The target is a bacterial DUF1697 domain-containing protein.

Target sequence: MVYVALLRGINVGGNSKVEMSRLKTMFETLGCAQVLTYINSGNVIFSDPRPASKLVPLIEAEIEKEFSLPVRVVLRDFANISLLNKEIPADWVNDTTQKTDVMFLWEELDNEDVMQKLQIKPDLDRVRYLPGAVVWNVDRDKVTRSGMLRLVGTPVYKLMTIRNVNTLRKLFALMSNIKEA

Starting binder sequence: MKKRKKRIKQALKNVSKSFKKAAGSKDETDEIIKFFNNFIKEIEEKGDEKFEQATESVFEIVEQLEEKFGLSEKILEKLTKGFEELIEILEE

The two are predicted to dock like this:
């Protein structure tokens, strides 16, 4: 199975420092194959035959052992990342004109009812639920008025780990080149 | 050049003023300023991936500041505007 592990809240504002080279070595020591890290937000692509239910606890425990940080991890397989890459509108981009985020959900939020827990501003925000994530698009000059900012600090926000859509698309491309174990 | 540095300095001054009103102590203000300085440093490191890293971190930074200092929604809006303005200036 080809996976990406998405670490929550590392390397933010000079806090919770996790070096990508050490993180790569840690995954290799756990027996993961073809380990590749992408950018400091903590995206680790790898191949492993173990199911996600076995891998997530091992990864979280090893991060705490290695870095002394209680980092939570979302694990997604290539099928899910492929679905997101396909279903997110191609013209939803992350650049100086648009902010588009993929909010990866922990299991207890991962259903269509999550949309009822969001403070969506219909005139500003374009939001879709897809299996595993909420995708949120807004014009950059309207970000401070967006419902996206209203989520910050809420219990719902703590059950998300967020990447922009360019990161999602890059992860899809990188994972496409990985052979299954 | 000098216009860009002056714009950055002014943006930092505006954000710092908002923080001083909200934070209430020198230690709190100094910690908030550290977040802004680190953010600027990350953006100034050139490369296609640095825009992605910086823009992914804005709401994470705002969350850490809100949790630590209990900032009002209006202050959080001003902080977010400050970070977005810095992204715009540094990408020119």

All structures and binding effects described here come from computed models of the complex, not from measurements.

Trial 1 makes F59L in helix 3 of the binder, where the phenylalanine nestles among target residues K99, V143, M148, L149 and V152. The substitution is predicted to render the binder less sticky toward the target. The complex can no longer be modelled reliably, so the leucine's contacts are unknown. This largely hydrophobic site probably needs the size of the ring, and F59 stays.

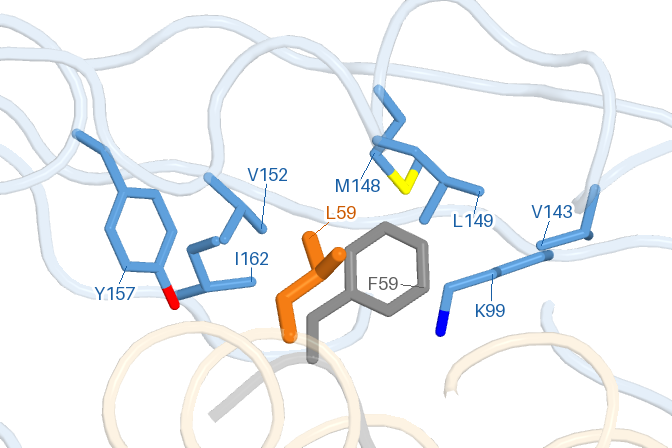
F59L is shown with target K99, V143, M148, L149 and V152, with the old side chain gray, the new one orange and target residues blue. Here and below, any dashes link polar atoms that lie close in one sampled model; the text counts only contacts that most of the models share.

Trial 2 makes E73F in helix 4, replacing a glutamate that lies against target R150 and forms a salt bridge with it. Predicted affinity stands above that of the starting binder. The phenylalanine touches both R150 and L149, while binder T80 loses L149. Covering a leucine and the flank of an arginine seems to be worth more than the ion pair. This design becomes the parent sequence.

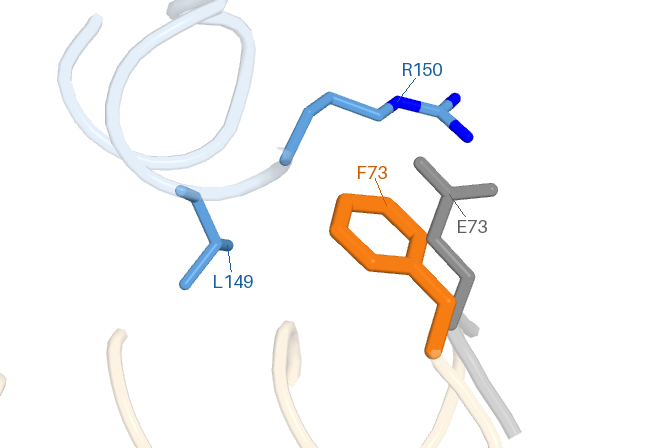
E73F is shown beside target L149 and R150.

Trial 3 combines N38Y, E52D and E91Y. Binder N38, in helix 2, touches target G13; E52, in helix 3, hydrogen-bonds to target N164 and N166; and E91, in helix 4, has no lasting contact. With these substitutions, modelled affinity climbs. The binder's new Y38 covers G13 and G14, D52 keeps the hydrogen bonds and fits against N164, and Y91 only grazes T96. A ring lying over glycines and a shorter acid could each help, but their effects cannot be separated. All three enter the parent sequence.

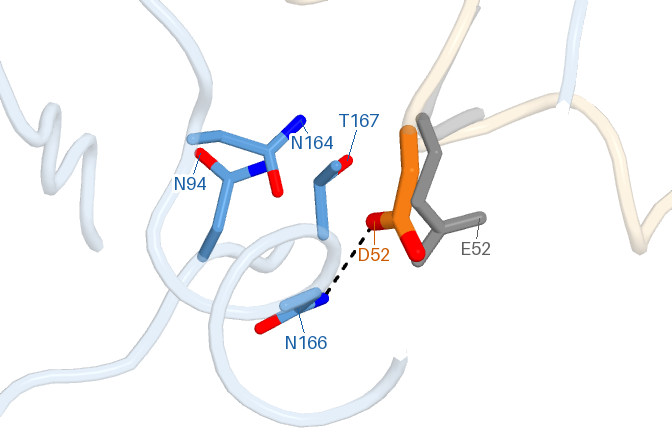
E52D is shown with target N94, N164, N166 and T167.

Trial 4 makes E63K in helix 3, where the glutamate forms salt bridges with target R8 and K158 and touches V152 and Y157. In the model, this leaves the binder less sticky. The lysine keeps the V152 and Y157 contacts but brings a positive charge close to R8, and binder E67 loses its own bridge to K158. Repulsion in place of attraction is the likely cause, and E63 is retained.

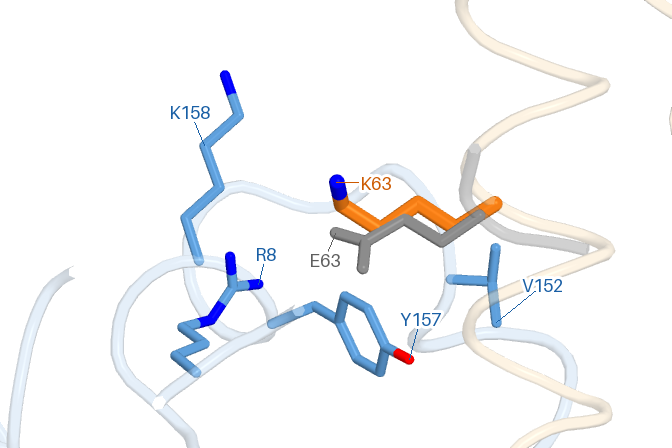
E63K is shown with target R8, V152, Y157 and K158.

Trial 5 makes K46R at a binder loop position with no consistent target contact. Expected affinity is about level with that of the parent sequence. The arginine also finds no partner, so exchanging one positive residue for another here probably matters little. The parent sequence is unchanged.

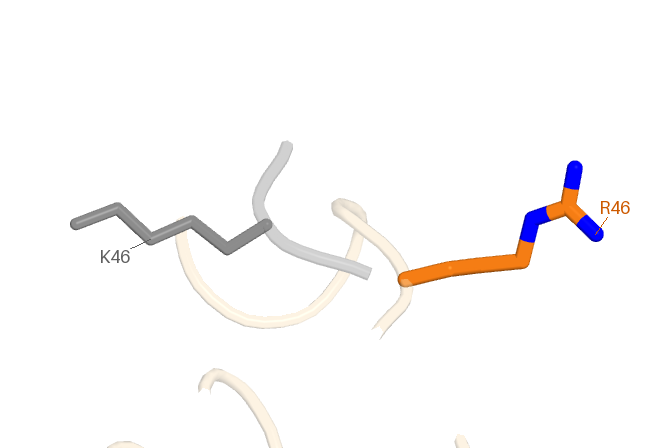
K46R is shown with the old binder overlaid on the new pose and no target residue near enough to draw.

Trial 6 makes E56V in helix 3. The glutamate hydrogen-bonds to target S41, N164 and T167, including the N164 backbone, and rests against R163. Predicted affinity drops steeply. The valine only brushes R163 and N164, and the binder settles differently: F59 trades target V143 for I162, and E63 loses V152 and K158. Valine cannot supply the side-chain hydrogen bonds that apparently anchor this helix, and it is rejected.

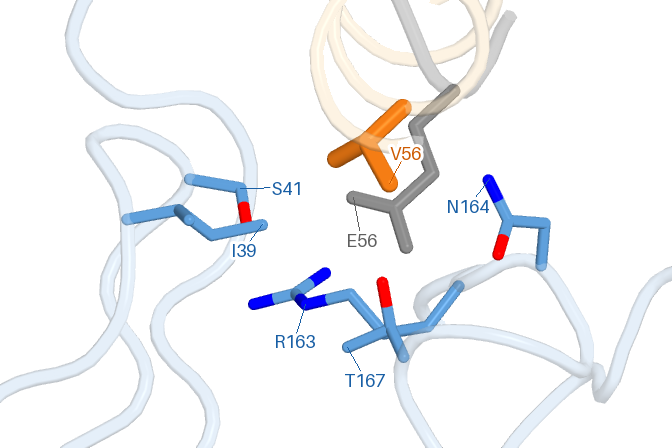
E56V is shown with target S41, R163, N164 and T167.

Trial 7 combines E42Q in helix 2, E60Y in helix 3 and T80F in helix 4. The original residues respectively graze target N40, touch V12 and touch T144. Together the substitutions render the binder much less sticky in the prediction. Q42 still grazes N40, Y60 spreads over V12 and G13 and hydrogen-bonds to N15, and F80 touches L149. However, the binder moves, separating its F51 from target N94 and D95 and breaking the backbone hydrogen bond from its D52 to N164. The added bulk may displace it, though no single substitution can be blamed. None is kept.

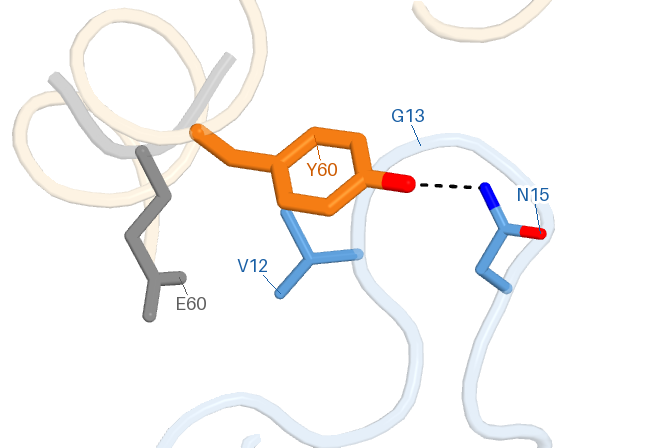
E60Y is shown with target V12, G13 and N15, with the old binder overlaid on the new pose.

Trial 8 makes E66L in helix 3, where the glutamate makes only glancing contact with target G153. Computed affinity stays close to that of the parent sequence. The leucine rests against V152, a hydrophobic contact that is perhaps too peripheral to matter. E66 remains.

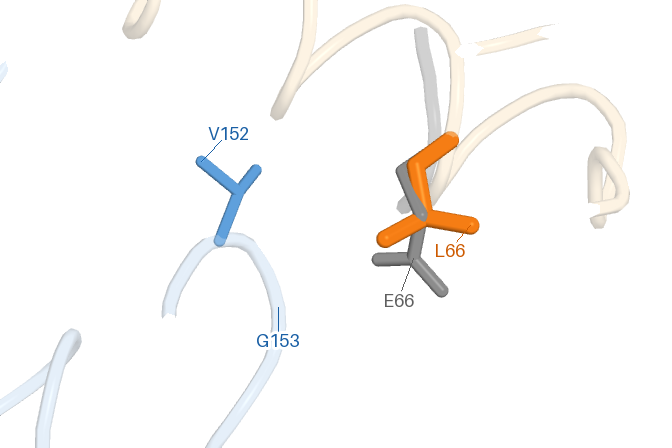
E66L is shown beside target V152 and G153.

Trial 9 makes F35Q in helix 2, where the ring lies against target G13. Modelled affinity rises. The glutamine keeps that contact and adds a hydrogen bond to the G13 backbone, while binder Q64 now fits against target N15. A glycine-rich loop leaves its backbone accessible, which plausibly rewards an amide at this position. Q35 joins the parent sequence.

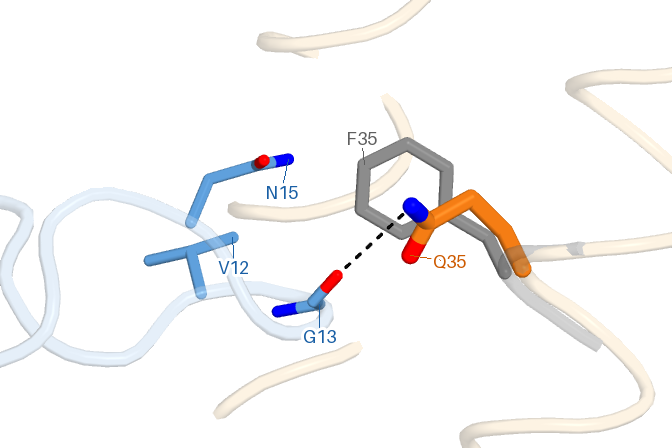
F35Q is shown with target V12, G13 and N15.

Trial 10 makes I87D in helix 4, replacing an isoleucine that just reaches target R140. The binder is predicted to become less sticky. The aspartate forms salt bridges with K99 and R140, but the binder repositions. Its E31 and K34 gain hydrogen bonds to target N15, while Q35 loses its bond to G13 and E49 leaves target Y38 and I39. The new ion pairs seem not to repay the disturbance, so I87 stays.

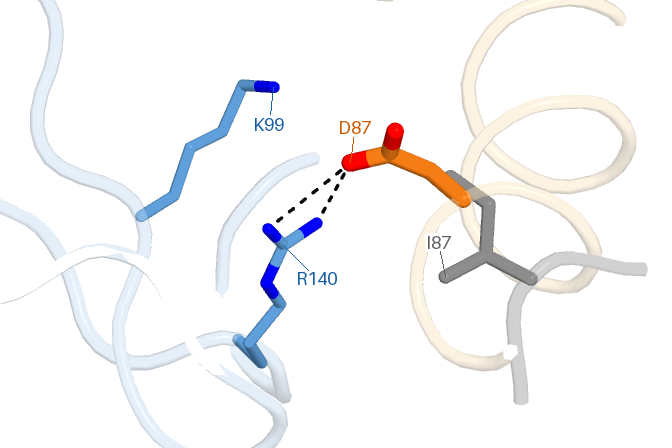
I87D is shown with target K99 and R140.

Trial 11 combines T55E, E56D and E66Y, all in helix 3. T55 hydrogen-bonds to target N94 and, through its backbone, to K99, and also touches R140. E56 bonds to S41, N164 and T167, and E66 skims G153. Predicted affinity falls below that of the parent sequence. E55 keeps N94 and pairs with R140 but loses the K99 bond, D56 no longer reaches S41, and Y66 covers V152 and G153. Binder F51 also leaves target N94, D95 and T96. The shorter acid at 56 may contribute, but this trial does not isolate it, and the set is dropped.

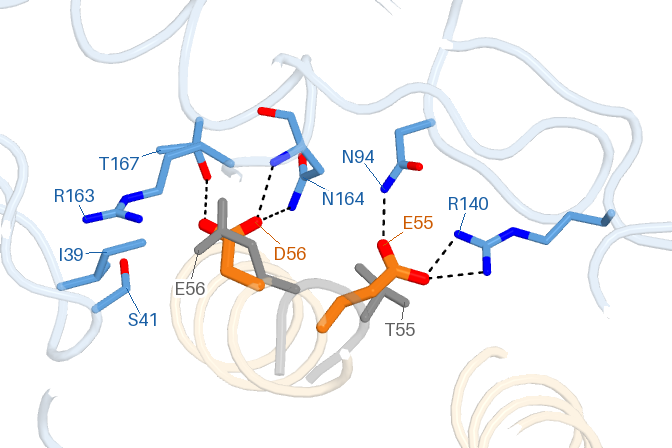
E56D and T55E are shown with target S41, N94, R140, R163, N164 and T167.

Trial 12 makes Q53A in helix 3, removing a glutamine that hydrogen-bonds to the backbone of target N40. Modelled affinity is essentially preserved. The alanine has no persistent contact, which suggests that the bond contributes little. The parent sequence keeps Q53.

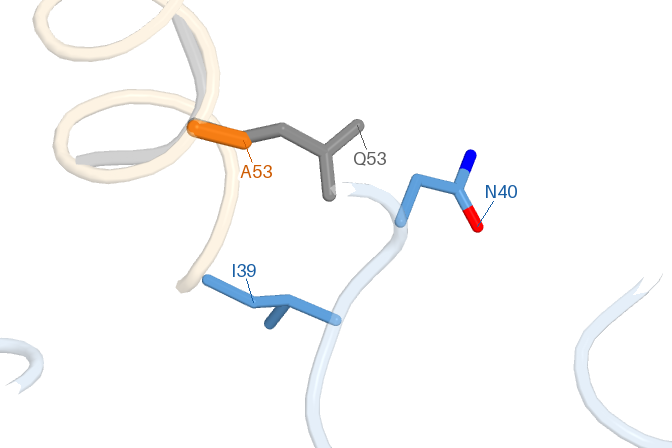
Q53A is shown beside target I39 and N40.

Trial 13 makes E60R in helix 3, where the glutamate leans on target V12. The model has the binder becoming less sticky. The arginine touches G9 as well as V12 but sits near the positive R8. Elsewhere, binder T55 loses R140 and Q64 no longer fits against N15. As at position 63, charge repulsion probably outweighs the contacts made, and E60 is retained.

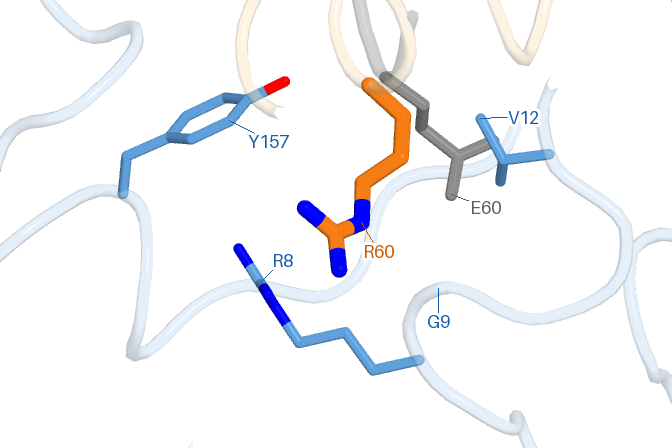
E60R is shown with target R8, G9, V12 and Y157.

Trial 14 makes F73Y in helix 4, where the phenylalanine covers target L149 and R150. Expected affinity stands about level with that of the parent sequence. The tyrosine covers the same residues, suggesting that the ring does the work and the hydroxyl is merely tolerated. F73 remains.

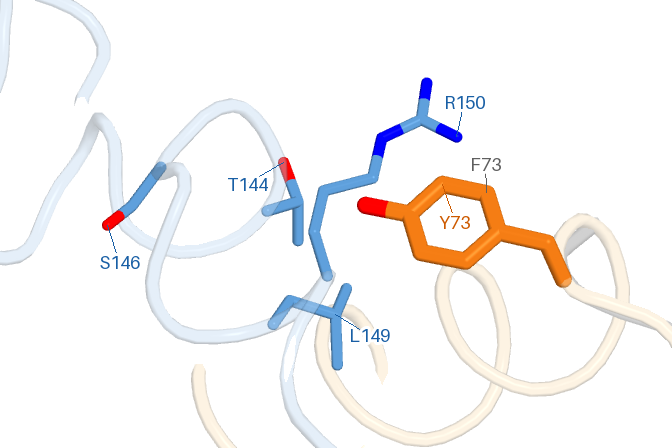
F73Y is shown with target T144, S146, L149 and R150.

Trial 15 makes E56A, cutting back the glutamate that bonds to target S41, N164 and T167 and rests against R163. Predicted affinity falls sharply. The alanine keeps only a faint contact with N164, and even binder Q35 loses its hydrogen bond to G13. Since both alanine and valine are so costly, the missing carboxylate is a likelier explanation than the shape of either replacement. E56 stays.

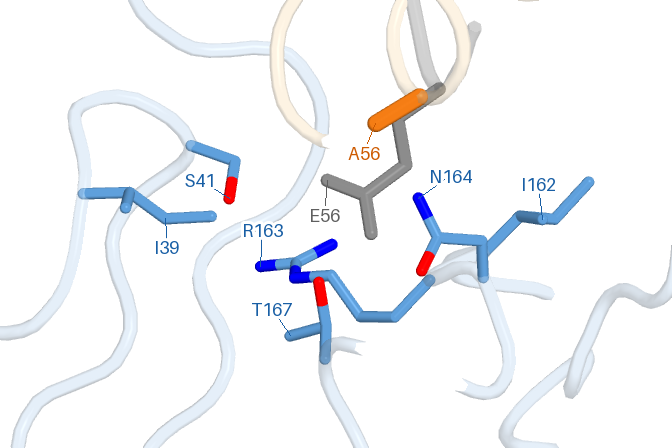
E56A is shown with target S41, R163, N164 and T167.

Trial 16 makes E49D in helix 3, where the glutamate lies along target Y38 and I39. In the prediction, the binder is no more or less sticky. The shorter aspartate loses both contacts, while binder T80 regains target L149. The contacts at 49 appear dispensable, and the parent sequence is left as it is.

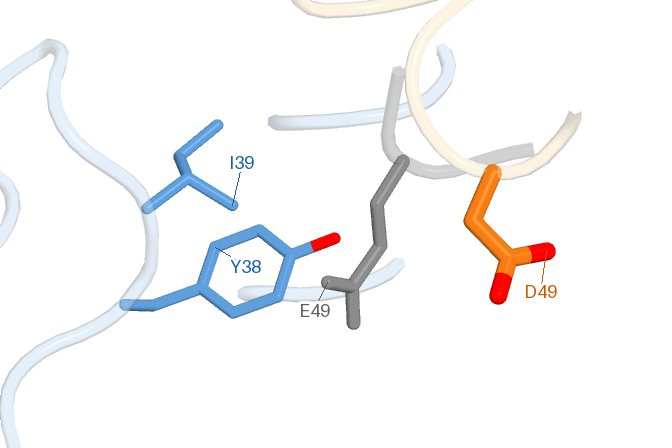
E49D is shown beside target Y38 and I39.

Trial 17 combines E56D and F59L in helix 3 with E84D in helix 4. E56 bonds to target S41, N164 and T167, F59 fills the site around M148, L149 and V152, and E84 forms a salt bridge with R140. Computed affinity stands far below that of the parent sequence. D56 keeps its bonds to N164 but loses S41 and T167 and approaches the negative target D101. L59 touches only M148, while D84 preserves the salt bridge. The losses at 56 and 59 are the likely causes, consistent with F59L alone, but their shares are unknown. None of the substitutions is kept.

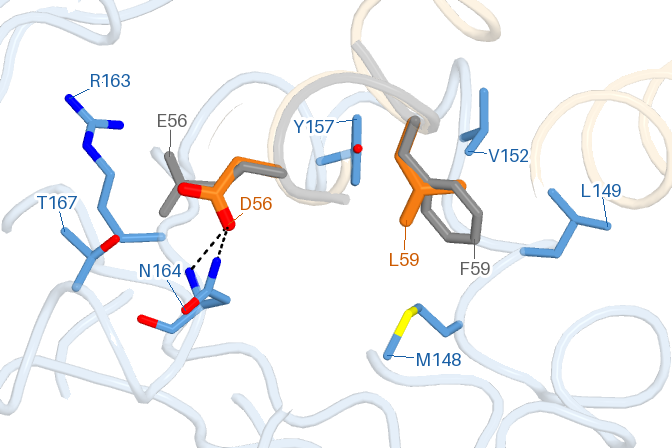
E56D and F59L are shown with target M148, L149, V152, R163, N164 and T167.

The best design is the one from trial 9, carrying F35Q, N38Y, E52D, E73F and E91Y. It has a confidently modelled interface and is predicted to bind far better than the starting binder.

Final binder sequence: MKKRKKRIKQALKNVSKSFKKAAGSKDETDEIIKQFNYFIKEIEEKGDEKFDQATESVFEIVEQLEEKFGLSFKILEKLTKGFEELIEILYE

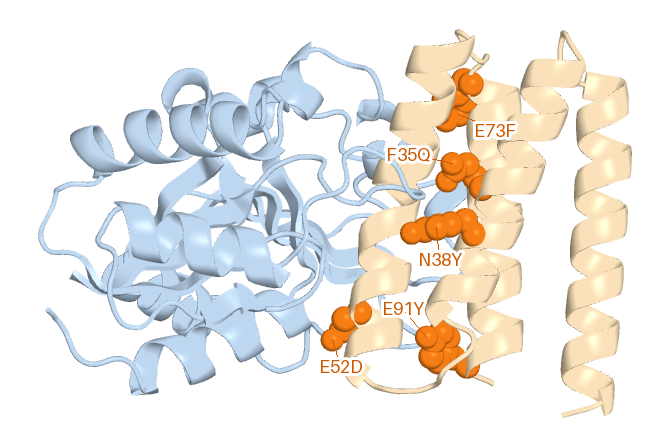
The final complex is shown with the target pale blue, the binder pale orange and the substituted side chains as orange spheres.

For this target, the predictions favor an interface built on binder helix 3. Position 56 calls for glutamate, long enough to hydrogen-bond to target S41, N164 and T167. Position 59 calls for phenylalanine among target V143, M148, L149 and V152, and position 63 for an acid facing target R8. On either side, the models favor an aromatic ring at binder 73 over target L149 and R150, and glutamine at binder 35 to bond to the target G13 backbone. Binder Y38, D52 and Y91 are supported only as a group, while positions 46, 49, 53 and 66 tolerate the single substitutions tried.

The predictions argue against small nonpolar residues at binder 56, leucine at 59, positive charge at 60 or 63, and aspartate at 87. They also give little reason to pursue new contacts that move the binder off its existing ones.